# Substitutions in a minibinder against a DeoR-like sensor domain

The target is a DeoR-like transcriptional repressor C-terminal sensor domain-containing protein from Sphingomonadaceae.

Target sequence: MNIGTTTEAVAANFVHHRNLMVVSNNLNVVDTLSDHQAMELVCVGGKVRTGDRAVVGALAMRFIENFRVDYALIGISAIDIDGSLLDFAIDEVEVSQTIIRNARKVILVADSSKVGRSAPVRVCGMDVIDFFVTDRIDDPNLRSTCERHGVSLIETSITC

Starting binder: MSEKEKAEKIAKYLAFGAKLLIYADVLGISKEETNKILKTSKEEREKLFEKIKDVPLKIFLYN

All structures and binding changes here are computed predictions, not laboratory measurements.

## Helix 1 and the binder's C-terminus

Q: In the binder's first helix, E8 has no steady partner and F16 only grazes target N13. What does E8A/F16Y do?

A: Predicted affinity holds level, so the starting design remains the incumbent. Neither new side chain engages the target any further.

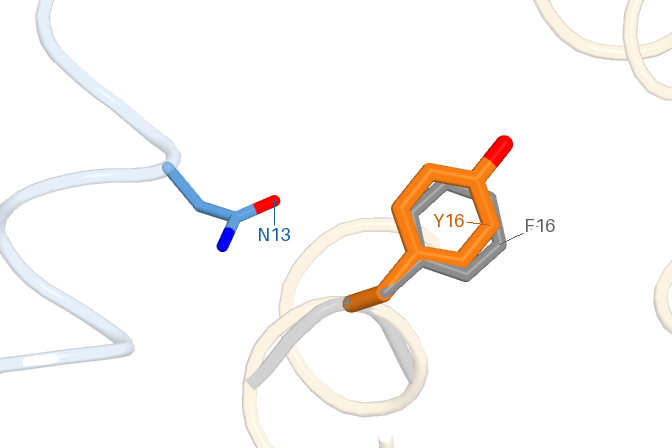
F16Y beside target N13, with the old side chain gray, the new one orange and target residues blue. Throughout, dashed lines are the polar contacts of just the one model drawn; some don't hold up in repeat predictions, and the text doesn't count them.

Q: Binder A15 rests on target A9 and V10. Binder D25 lies against target F131, hydrogen-bonds to Y71 and forms a salt bridge with K105. How does A15K/D25L fare?

A: It is a large predicted loss and is discarded. The mutant cannot be placed reliably, so any explanation is tentative. Leucine cannot make aspartate's polar bonds, and lysine may not fit where alanine sat.

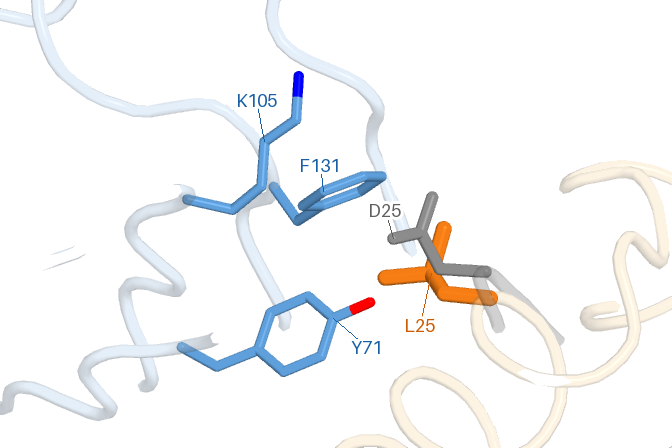
D25L with target Y71, K105 and F131.

Q: Binder K31, in helix 2, touches target S152, while binder Y62 covers target I74, V95, S96 and I99. What about K31E/Y62N?

A: Predicted affinity increases, making this the incumbent. E31 adds a hydrogen bond to the target's L153 backbone, and N62 bonds to target S96 and, through its backbone, T7. These polar contacts may explain the gain, though neither substitution is tested alone.

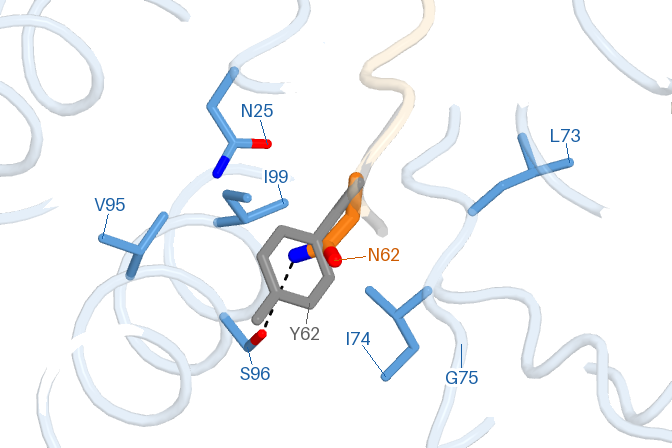
Y62N with target L73, I74, V95, S96 and I99.

Q: Binder K53 holds target H17 and R18 through its backbone. F60, on the binder's strand, sits among target V23, I64, V69 and I99. Does K53M/F60Y matter?

A: The prediction barely moves, and the incumbent stays. M53 keeps the backbone bonds, while Y60 adds hydrogen bonds to target N25 without evident benefit.

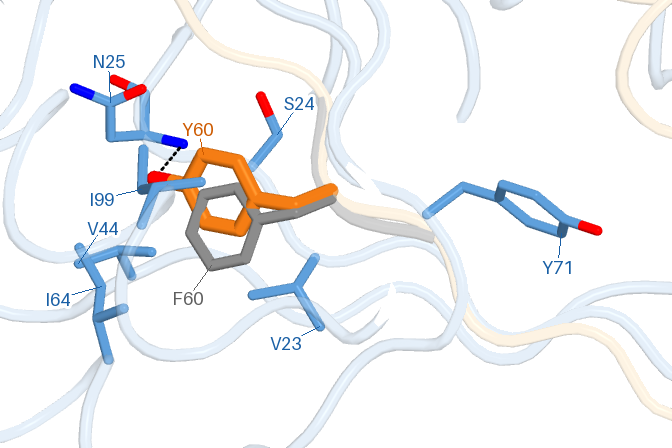
F60Y with target V23, N25, I64 and I99.

## Along the face of helix 1

Q: Binder A11 touches target T5 and T6, binder Y13 touches target C160, and binder L21 meets target I107, F131 and I154. What comes of A11K/Y13R/L21M?

A: The mutant scores above the incumbent and replaces it. K11 also reaches target M1 and A9, R13 lies against target I158, and M21 loses target I107. Lysine's longer reach may help, but the credit cannot be divided.

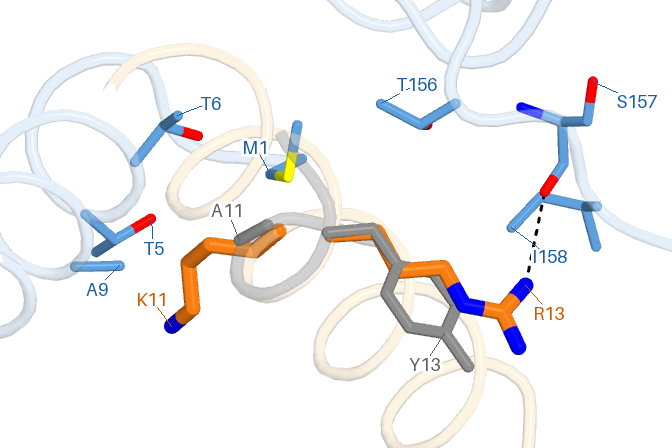
A11K and Y13R with target M1, T5, T6, A9 and I158.

Q: Binder M21 now touches target F131 and I154, binder V26 meets target Y71, and binder I52 skims target H17. What does M21L/V26I/I52A bring?

A: A predicted gain, and all three are carried forward. The restored leucine regains target I107, I26 and A52 make little contact, and binder L57 picks up target F14 and L20. Better hydrophobic packing is a plausible cause, though no single substitution is isolated.

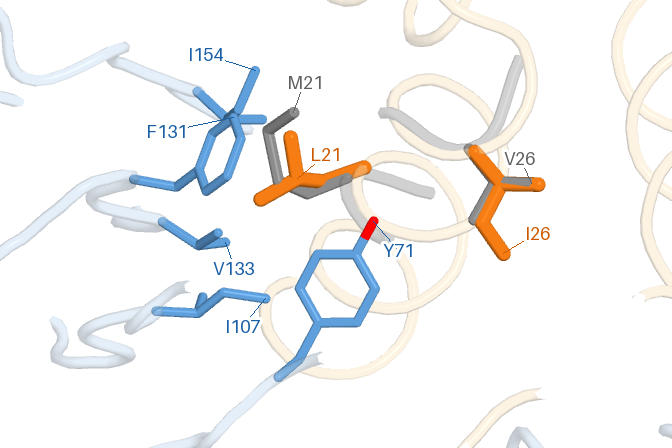
M21L and V26I with target Y71, I107, F131 and I154.

Q: Binder A18 sits loosely near target V10, L73 and V133. Binder K19 bonds to the target's N13 backbone, and binder I59 contacts target L20, V22 and Y71. How does A18R/K19L/I59F compare?

A: Predicted affinity decreases sharply, and the mutant is dropped. R18 reaches target T6, L73 and V109, F59 adds target V10, F14 and L73, and L19 loses the hydrogen bond. Binder L14 slips off target V109 and A110, suggesting that extra bulk displaces the helix and buries arginine's charge.

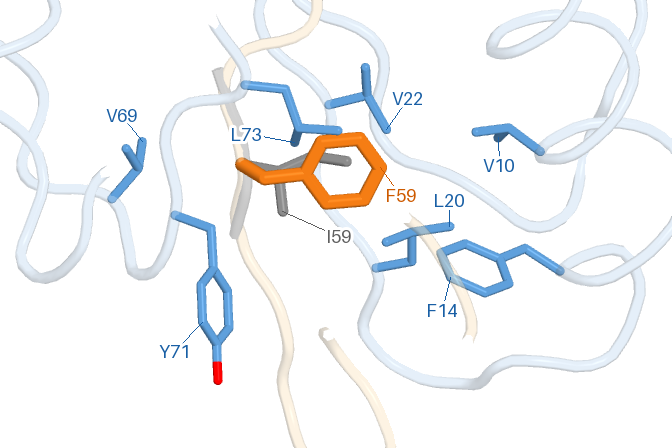
I59F with target V10, F14, L20, V22, Y71 and L73.

Q: Binder L14 nestles against target V109, A110, D111, V133 and T134, and binder I22 against target F14, Y71 and I107. Binder V55 makes a backbone bond to target H17. What follows from L14M/I22F/V55D?

A: The combination is computed to be strongly unfavorable and is set aside. D55 keeps its bond, M14 loses target V133, and F22 extends to target L73. Binder K19 also leaves target F14, so the ring may be crowding the helix.

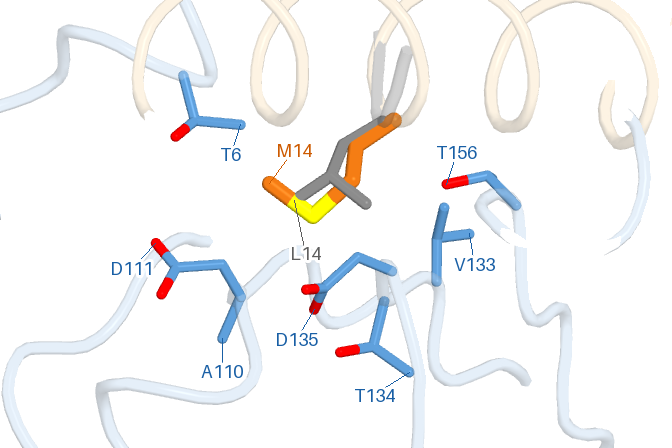
L14M with target A110, D111, V133 and T134.

## Helix 2, the strand and their neighbors

Q: Binder G17 is barely within reach of target V133 and T156. Binder E31 bonds to the target's L153 backbone, and F60 occupies its hydrophobic pocket. What about G17A/E31M/F60L?

A: There is no clear predicted change, and nothing is kept. A17 stays marginal, M31 trades the bond for contact with target F131 and I154, and L60 loses target F67 and A72 but retains the strand pairing. The pocket appears not to require a ring.

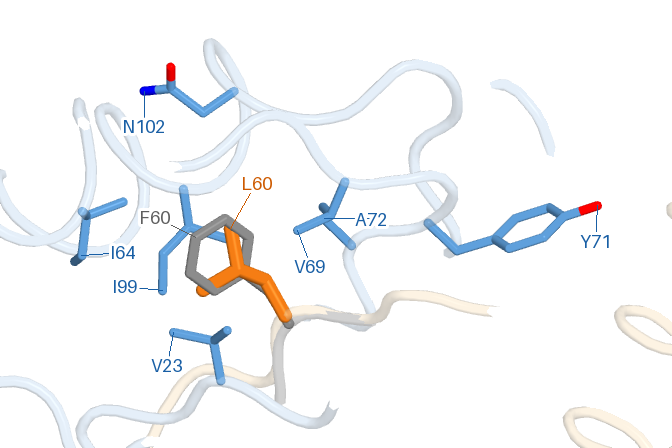
F60L with target V23, I64, V69, A72 and I99.

Q: Binder L14 covers the target patch around V109 and V133, binder A15 faces target A9 and V10, and binder D54 hovers near target R18. How does L14G/A15I/D54H do?

A: It scores below the incumbent, which stands. I15 adds target N13 and H54 settles against target R18, but G14 all but abandons the patch. Glycine probably costs both packing and helix stability.

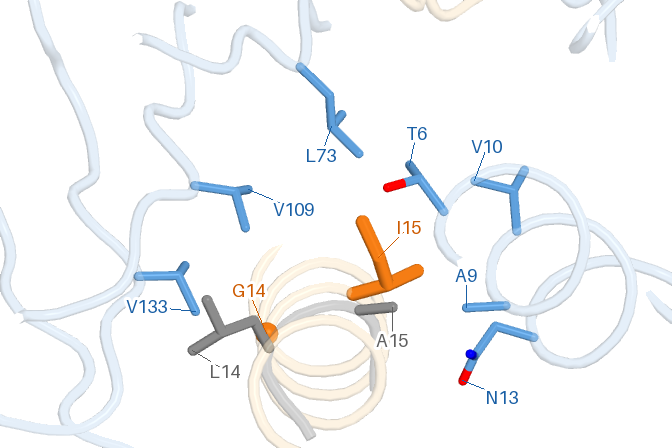
L14G and A15I with target A9, V10, N13, V109 and V133.

Q: Binder R13 now only brushes target T156 and S157. Binder E31 bonds to target L153, and binder N62 to target T7, L73, G75 and S96. What does R13Y/E31K/N62F do?

A: The result is a predicted loss, so it goes no further. Y13 remains peripheral and K31 loses the L153 bond. F62 covers more surface, including target V95 and I99, but keeps only its bond to L73. The forfeited hydrogen bonds may contribute.

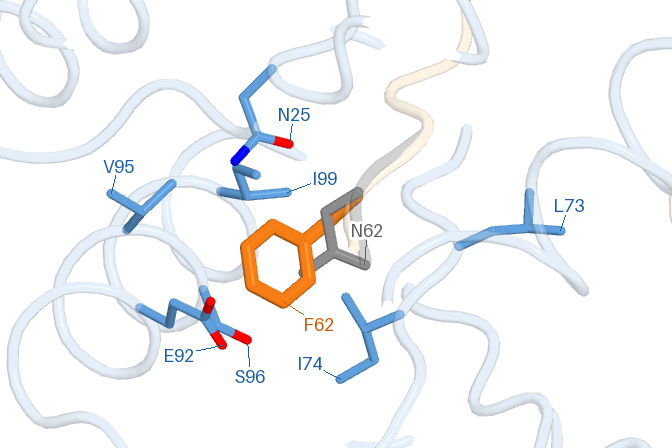
N62F with target L73, I74, V95, S96 and I99.

Q: Binder Y23 lies on target F14 and hydrogen-bonds to target H17, while binder F60 sits among target V23, I64, V69 and I99. What is the effect of Y23D/F60M?

A: Predicted affinity is essentially unchanged, and the incumbent is retained. D23 nearly loses touch with the target, so the tyrosine seems dispensable. M60 keeps those four pocket contacts, much as leucine does.

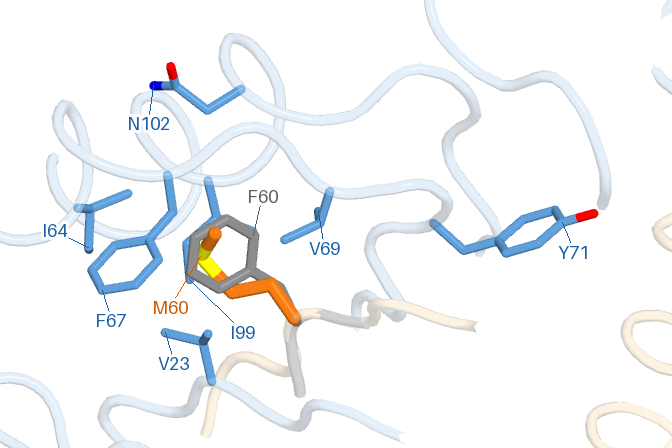
F60M with target V23, I64, V69 and I99.

Q: Binder K11 spans target T5, T6 and A9, binder L21 meets target I107, F131 and I154, and binder N62 bonds to target G75 and S96. Where does K11V/L21A/N62E land?

A: It scores level with the incumbent and is not adopted. V11 touches target M1 and T5, A21 keeps only F131, and E62 preserves asparagine's hydrogen bonds. Neither lysine at 11 nor leucine at 21 looks essential.

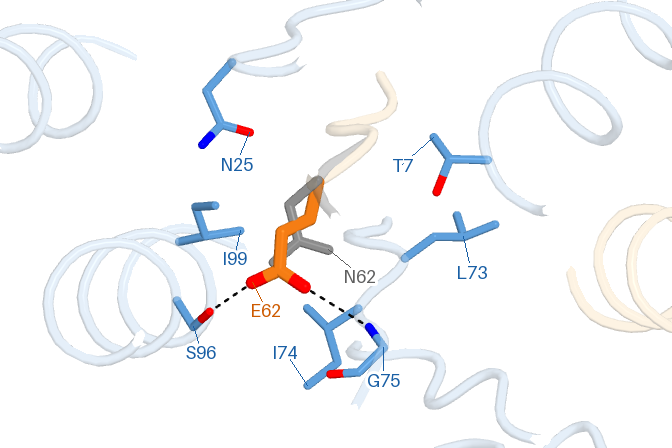
N62E with target T7, L73, G75 and S96.

Q: Binder F16 grazes target N13, and binder E31 touches target S152 and bonds to L153. Does F16M/E31D make a difference?

A: It is computed to be neutral, leaving the incumbent in place. M16 stays at the margin, and the shorter D31 bonds to target S152 instead, apparently an even trade.

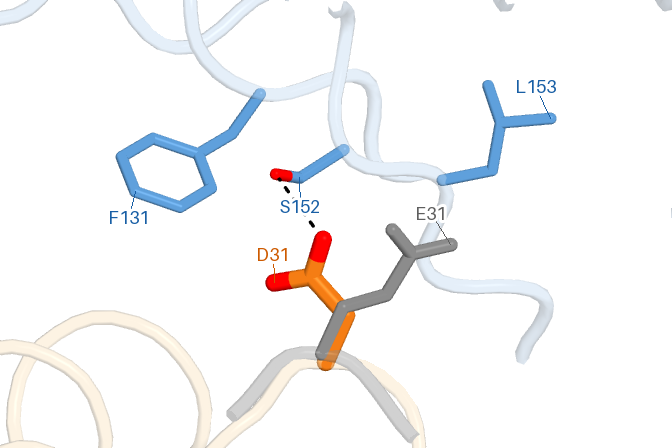
E31D with target F131, S152 and L153.

## The strand's backbone pairing

Q: Binder P56 touches target N19. Binder L57 contacts target F14, H17, L20 and Y71, and binder K58 pairs with the backbone of target D70 and Y71. What happens with P56N/L57D/K58R?

A: Predicted affinity decreases steeply, and the incumbent remains. R58 gains a salt bridge to target D70, but N56 loosens, and D57 gives up leucine's packing while placing a negative charge near D70. Backbone bonds to target H17, R18 and N19 vanish too. The aspartate is the likeliest cause, although it is not isolated.

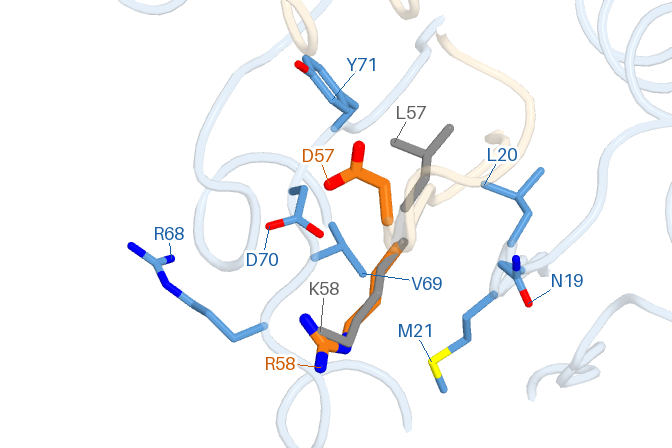
L57D and K58R with target N19, L20, M21, D70 and Y71.

Q: Binder E31 bonds to target L153, binder L61 contacts target T7, A11, V22 and L73, and binder N62 bonds to target G75 and S96. How does E31A/L61I/N62Y fare?

A: It brings neither a predicted gain nor a loss, and is not kept. A31 loses its bond, I61 adds target V29, and Y62 exchanges those two bonds for broader packing and a bond to the target's E92 backbone. So a ring at 62 is tolerated, and the earlier R13Y/E31K/N62F loss may owe more to lysine at 31.

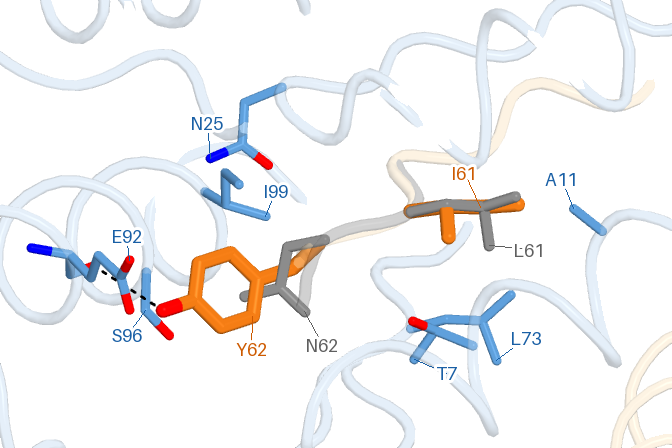
L61I and N62Y with target T7, A11, L73, E92 and S96.

Q: Binder F16 skims target N13, binder I22 meets target F14, Y71 and I107, and binder K58 lies against target M21 and V69. What about F16I/I22Y/K58Q?

A: This mutant scores far below the incumbent and is discarded. I16 and Q58 reproduce the old contacts, whereas Y22 extends to target L73, and binder K19 and Y23 lose target F14. The parallel with I22F suggests that a ring at 22 is too bulky.

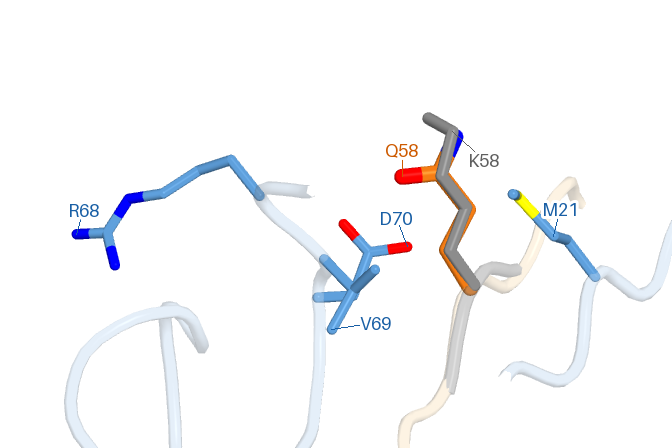
K58Q with target M21, R68, V69 and D70.

## What the target wants

The best design overall carries A11K/Y13R/V26I/K31E/I52A/Y62N. It scores far above the start, with a confidently predicted interface.

Final binder: MSEKEKAEKIKKRLAFGAKLLIYADILGISEEETNKILKTSKEEREKLFEKAKDVPLKIFLNN

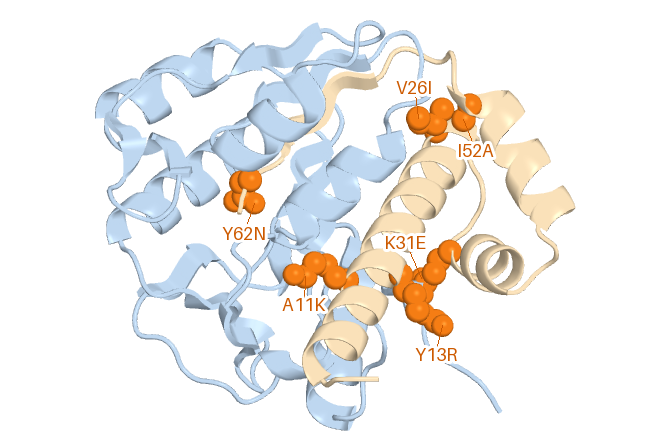
The final complex, with the target pale blue, the binder pale orange and side chains that differ from the start as orange spheres.

The predictions favor a binder strand, residues 57 to 61, paired by backbone bonds with the target strands around M21 and Y71. They favor leucine at 57, isoleucine at 59, leucine or isoleucine at 61, and a largely hydrophobic side chain at 60, where phenylalanine, tyrosine, leucine and methionine all serve.

On helix 1, they favor leucine at 14 against target V109 and V133, alanine at 15 and 18, isoleucine at 22 against target F14 and Y71, and aspartate at 25 beside target K105. Glutamate at 31 and asparagine at 62 offer useful polar contacts but are replaceable, and binder positions 16, 21 and 23 appear forgiving.

The changes to avoid, each inferred from mutants with several substitutions, are rings at 22, added bulk at 18 or 59, glycine at 14, negative charge at 57, loss of the aspartate at 25, and possibly lysine at 31.